User: An arginine in a loop of the target faces a cluster of aspartates from my nanobody. The target is a polymerase nucleotidyl transferase domain-containing protein from Pseudomonadota.

Target: MERAAFLSVRLPPEIRNRIKAAAAARGLSVQDLVGSLVERFLAELDCRSPTLPEMLARLRAQELILRQRGIESLWIVGSAPRGEARPGSSIDLIVEFAPGAPNSLAGLTSLRAALSETVGGSVNLAEWGVLREPARDQVEREAVRVF

Starting nanobody: EVQLVESGGGLVQAGDSLRLSCTASGRTGSIYAMAWFRQAPGKEREFVSVIRIAADSTDYADSVRGRFSISADSAKNTVYLQMNSLKPEDTAVYYCAVILDYVREAVISPDDVDHWGQGTQVTVSS

Structure prediction before any mutation:
């Protein structure tokens, strides 16, 4: 196994002093704090966007909970089904609500946040029944059914 | 069937701030985005700002970027437009708008709007 390598960086004094103070406040050496930040950044690079199979598996695992929230049908659309997803792309989801499901702005916000947490990325949520052309035609052509 | 009620307009001096509110009622869970447009006398209705509640994102017209801020309080079904550093050219009737289809463009067209409010007057004197 290779030994730990040395890496150095020149920072503005005020930034260096702030990082030293932050490490001290946390009971860490500067090496430990900076090392953990670099590892987190590299981990984020590796896990920037979920793949379509990952999104499907994660969302399907939550089907019962999502149905209890009033979702009758859920679809993935946009760049992911087309194989065009890029790091940082939002994930386009289309939902159909069951008849009589609650319909409020707070509920929408909560649902979007829950879907984003489940799928592992930023979610762009829309309701099937209110879509107009050309969005409706695009969805019919390209959507991948989750449940 | 979404209804919109705007409030908060008025007469202010250049450099002042003003906050507009727009409260939605009805089937608010179907909303993709809410937006503000404005129409000055003799001009066409123009985009000001949008909040895409269903996508957790915001955008602004270049003429207001850095001065105006849009936000939402989903518990109150209300969207706010905070207008800072107001100028006489900001004088207009401001309209709240609801968009049901998802729209990814930074600038929203009036043709994207599904429901309009009645508007609230903002007048900025020199």

How do they fit together?

Expert: That arginine is R132, counting sequentially along each chain without antibody numbering. The binder's CDR3 meets it, CDR1 lies against the target's N103, L105 and E127, and CDR2 sits between a helix and the strand carrying L125. All structures and binding effects here are predictions, not experimental findings. Mutations always refer to the binder, and each step is compared with the parent sequence, the best design so far.

User: What does S30E/D111E do?

Expert: Predicted affinity decreases sharply. S30 in CDR1 hydrogen-bonds to the target's N103 and E127. Glutamate gives up those bonds and, though it touches the target's V130, puts a negative charge beside E127. The binder's R27 also loses its salt bridge to E127. Position 111 in CDR3 only grazes R132 either way, so repulsion at position 30 is the likelier cause.

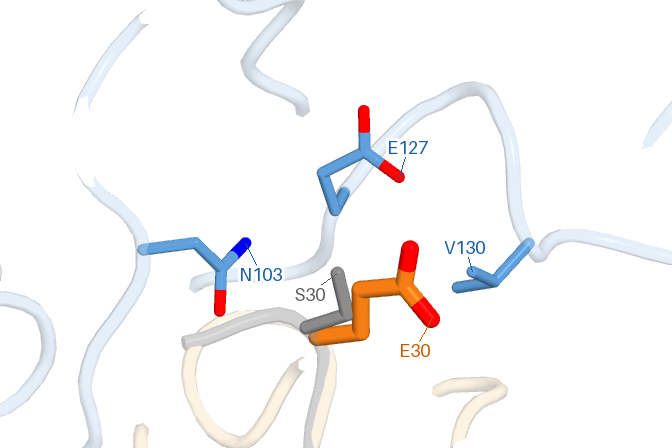
S30E beside target N103, E127 and V130, with the old side chain gray, the new one orange and target residues blue. The close-ups each come from a single predicted structure, whose polar contacts are dashed; the text goes by what most predictions agree on, which may be fewer bonds.

User: And R27S alone?

Expert: It is a much poorer predicted binder. R27 in CDR1 rests against the target's N103 and pairs with E127. With serine, the complex has no reliable modelled arrangement, plausibly because a short, neutral side chain supplies neither the reach nor the charge.

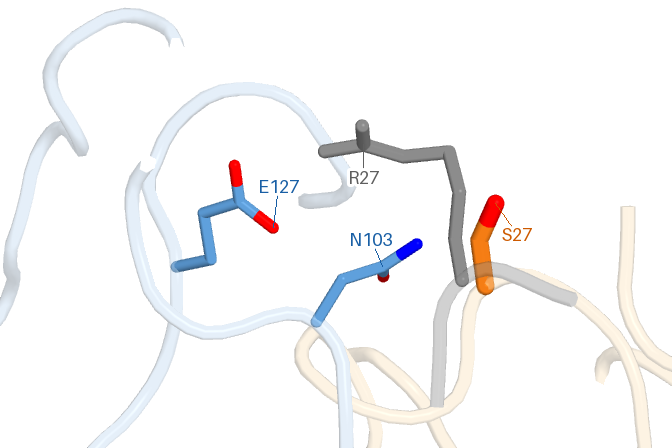
R27S with target N103 and E127.

User: What about D101V/R104H in CDR3?

Expert: Computed binding goes down. D101 forms a salt bridge with the target's R132 and hydrogen-bonds to its backbone, whereas valine merely leans against it. The binder's R104 has a salt bridge to the target's D92, which histidine hardly reaches. Either loss of polar contact could be responsible.

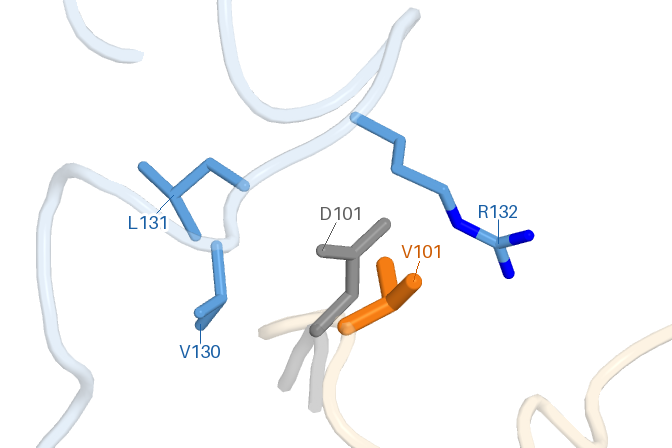
D101V near target V130, L131 and R132.

User: How does T28L/I31Y/D101I fare?

Expert: The calculation strongly disfavors it and cannot place the binder with confidence. In the parent sequence, T28 hydrogen-bonds to the target's N103 and L105, I31 touches L105, and D101 holds R132. Added bulk may crowd CDR1 while isoleucine removes polar bonds from CDR3, but the effects cannot be separated.

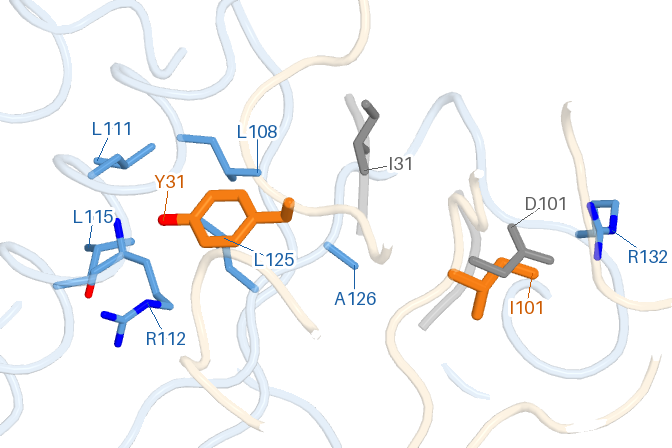
I31Y and D101I laid onto the earlier design's pose, with target residues including L108, L125 and R132.

User: Next is A55V/R104L/D114E.

Expert: Computed binding falls a long way, again without a dependable structure. A55 in CDR2 lies against the target's N124, while R104 and D114 in CDR3 pair with D92 and R132. Valine adds branching, leucine removes a charge, and glutamate holds its charge farther out. Any of these could upset the fit.

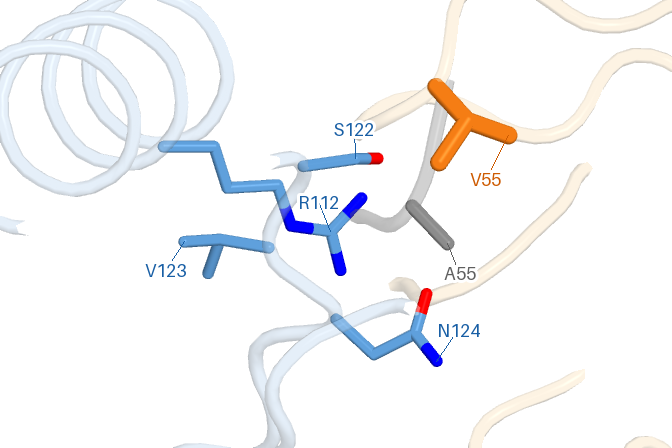
A55V near target R112, V123 and N124.

User: What happens with D101Q?

Expert: It is a better predicted binder and becomes the parent sequence. Glutamine gives up aspartate's salt bridge but still contacts the target's L131 and R132, and it hydrogen-bonds to the backbone of V130 as well as R132. Its amide can both donate and accept hydrogen bonds, which may suit this exposed backbone better than a carboxylate does. The binder's D114 remains to pair with R132.

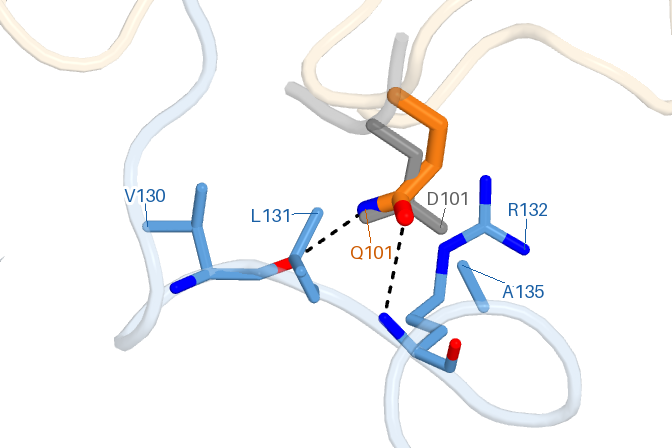
D101Q with target V130, L131, R132 and A135.

User: From there, Q101R/Y102F?

Expert: Predicted affinity decreases. Arginine loses glutamine's backbone bonds and only brushes the target's L131; a positive charge may also be unwelcome near R132. Phenylalanine drops the bond that Y102 makes to the target's L93 backbone, but adds contact with D92 and L125. Position 101 looks the likelier culprit, though this step does not isolate it.

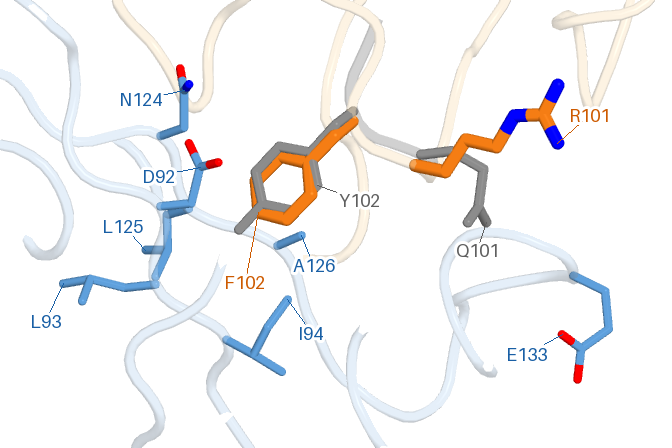
Y102F and Q101R with target residues including L93, I94, N124 and A126.

User: What does R27Y give?

Expert: A far poorer predicted binder, with no trustworthy placement. Tyrosine is large but cannot replace arginine's salt bridge to the target's E127. Since serine also fares badly here, charge or flexible reach seems to matter more than size alone.

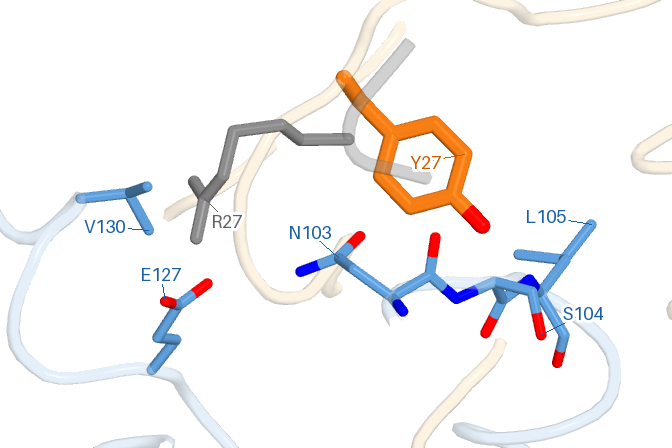
R27Y laid onto the earlier design's pose, near target N103, L105 and E127.

User: And Y32N/A54L?

Expert: This pair is heavily disfavored by the calculation, and its binding geometry is uncertain. Y32 in CDR1 only skims the target's N124 and L125. A54 in CDR2 is more closely engaged, touching L108 and L125 and forming a backbone-to-backbone hydrogen bond with L125. Leucine may be too large there, although Y32N could contribute.

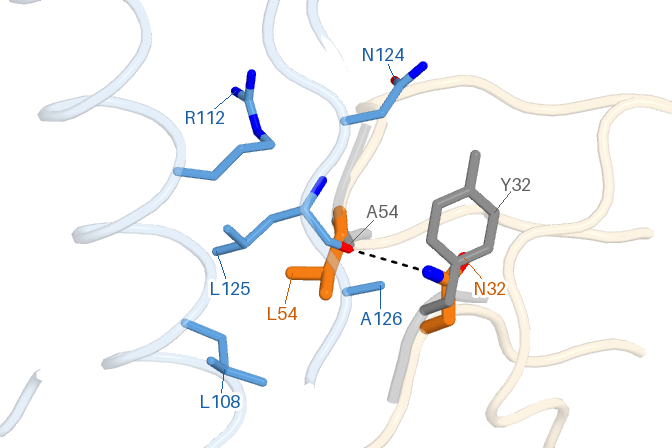
A54L and Y32N with target L108, R112, N124 and L125.

User: What about A54L by itself?

Expert: Computed binding drops steeply. Leucine keeps alanine's contacts, including the backbone bond, but in CDR1, T28 loses its hydrogen bonds to the target's N103 and L105, and S30 loses its bond to N103. The extra bulk probably shifts the binder, so the cost appears in a neighboring loop.

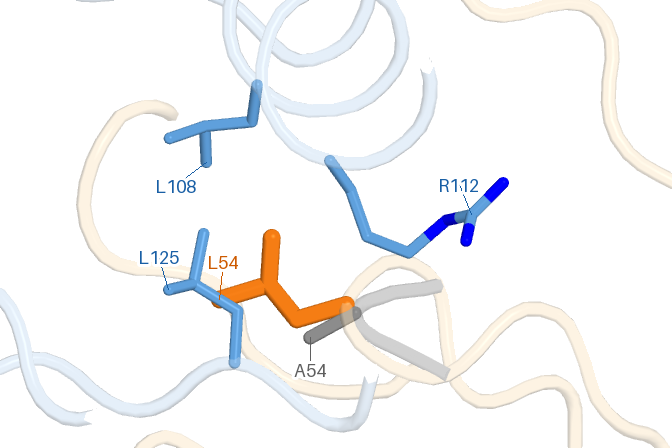
A54L beside target L108, R112 and L125.

User: How about T28H/G29D?

Expert: Predicted affinity decreases greatly, and no convincing complex emerges. Both original CDR1 residues use their backbones to hydrogen-bond to the target's N103. Glycine permits backbone shapes that other residues resist, and aspartate brings negative charge toward the E127 region. Those are plausible problems, but histidine may share the blame.

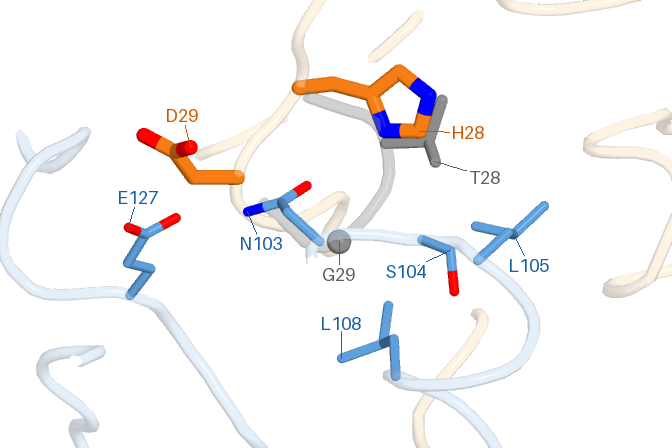
G29D and T28H laid onto the earlier design's pose, near target N103, L105 and E127.

User: What comes of G29R/A55I?

Expert: The result is a much poorer predicted binder. R29 keeps glycine's backbone bond to the target's N103 and reaches F97, while I55 has only a faint touch on N124, where alanine sat snugly. New contacts appear elsewhere, but T28's bond to L105, S30's bond to N103 and I53's contact with L105 disappear. Enlarging these small residues seems to rearrange the interface unhelpfully.

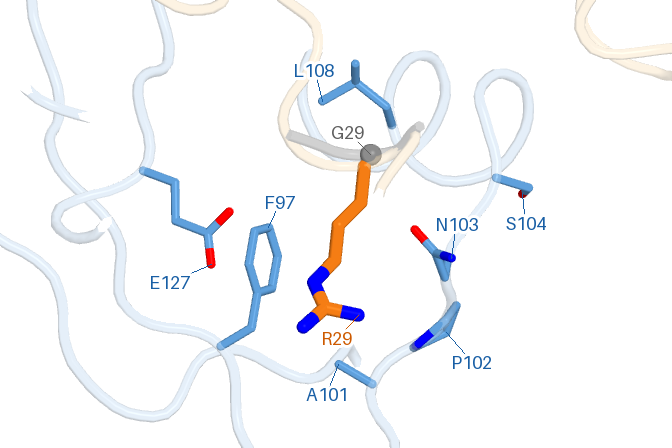
G29R with target residues including F97, N103 and E127.

User: And S30N/A54L?

Expert: The calculation disfavors it by a wide margin, leaving the binder's position unresolved. S30's bonds to the target's N103 and E127 and A54's fit against L125 are both at stake. Because A54L alone is so costly, this says little about asparagine at position 30.

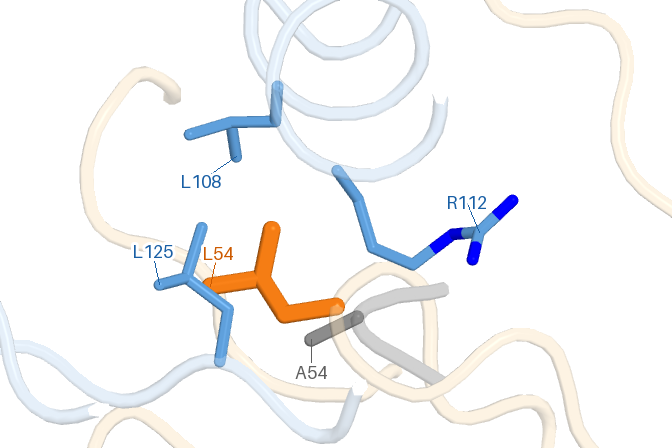
A54L near target L108, R112 and L125.

User: What is the effect of Y32H/I99T?

Expert: Computed binding goes up, making this the parent sequence. Where tyrosine scarcely met the target's N124, the smaller histidine hydrogen-bonds to it. Position 99 in CDR3 has no stable target contact before or after, though it could influence loop shape. The binder's Y102 swaps its bond to L93 for one to D92 and gains contact with the target's V77, while R27's salt bridge drops out. The histidine bond is an appealing explanation, but the gain belongs to the pair.

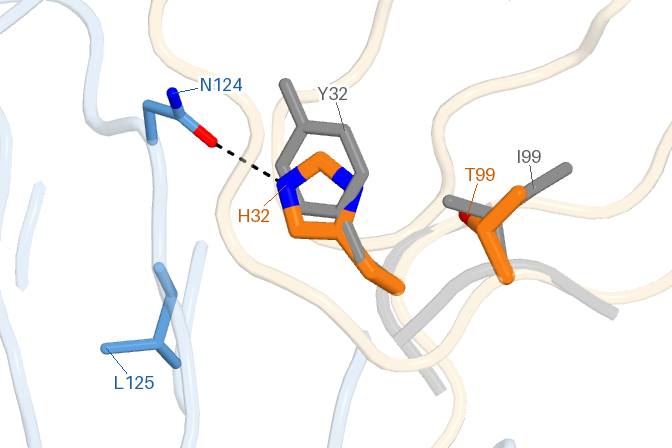
Y32H and I99T, shown with target N124 and L125.

User: What about T28P/M34V/Y102F on that background?

Expert: Predicted affinity increases, and all three mutations are carried forward. Proline trades threonine's hydrogen bonds for close contact with the target's S104 and L105, and may stiffen CDR1. Phenylalanine loses the bond to D92 but keeps tyrosine's other contacts and adds L125. Position 34 in CDR1 stays clear of the target. R27 regains its salt bridge to E127, and the binder's framework N77 hydrogen-bonds to the L105 backbone. No mutation earns sole credit, but Y102F is evidently tolerable here, which adds to the suspicion of Q101R earlier.

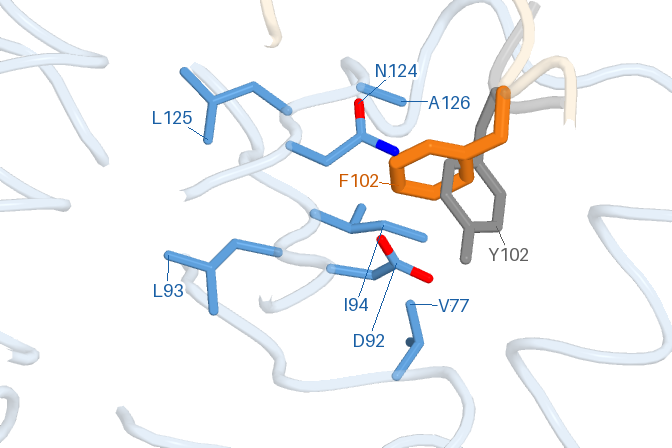
Y102F with target residues including V77, D92, I94 and L125.

User: And D112H?

Expert: Computed binding is essentially unchanged, so the parent sequence stays. Aspartate and histidine at this CDR3 position both make only glancing contact with the target's R132, which probably explains why the charge matters little.

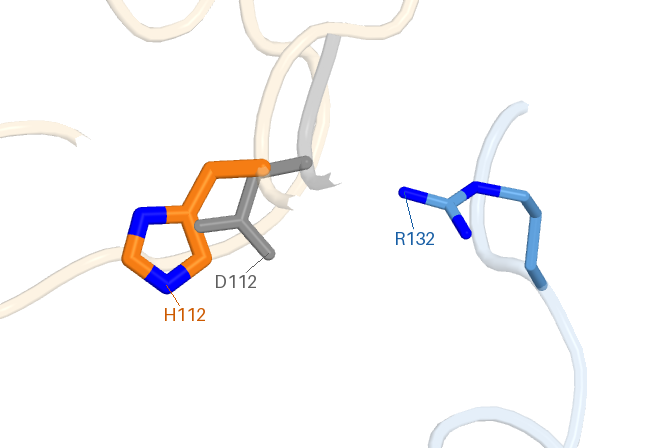
D112H near target R132.

User: Which design is best overall, and what does this target want?

Expert: The best carries T28P/Y32H/M34V/I99T/D101Q/Y102F. It is a far better predicted binder than the start, with a confidently modelled interface.

Final nanobody: EVQLVESGGGLVQAGDSLRLSCTASGRPGSIHAVAWFRQAPGKEREFVSVIRIAADSTDYADSVRGRFSISADSAKNTVYLQMNSLKPEDTAVYYCAVTLQFVREAVISPDDVDHWGQGTQVTVSS

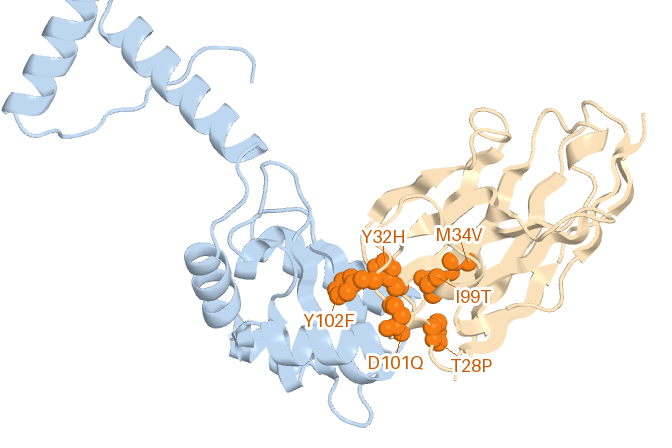
The whole final complex, with the target pale blue, the binder pale orange and side chains that differ from the start as orange spheres.

In CDR1, the predictions favor arginine at 27 and small residues at 29 and 30, facing the target's N103 and E127. R27 appears to matter even though one improved design lacks its salt bridge. P28 against L105 and H32 bonded to N124 also belong to the best design, though each arrives with other mutations.

In CDR2, they favor alanine at 54, tight against the target's L108 and L125, and probably at 55 too. The binder's I53 on L105 and L108, D56 paired with R112, and framework S74 bonded to T109 persist but are never varied.

In CDR3, they favor glutamine at 101 for the backbone of the target's V130 and R132. The best design also has an aromatic ring at 102 across I94 and the N124 to A126 strand, and D114 paired with R132.

The calculations argue most directly against serine or tyrosine at 27 and leucine at 54. On evidence from combined mutations, they also discourage acidic residues near the target's E127, bulk at binder positions 29 and 55, and side chains at 101 that give up the backbone hydrogen bonds.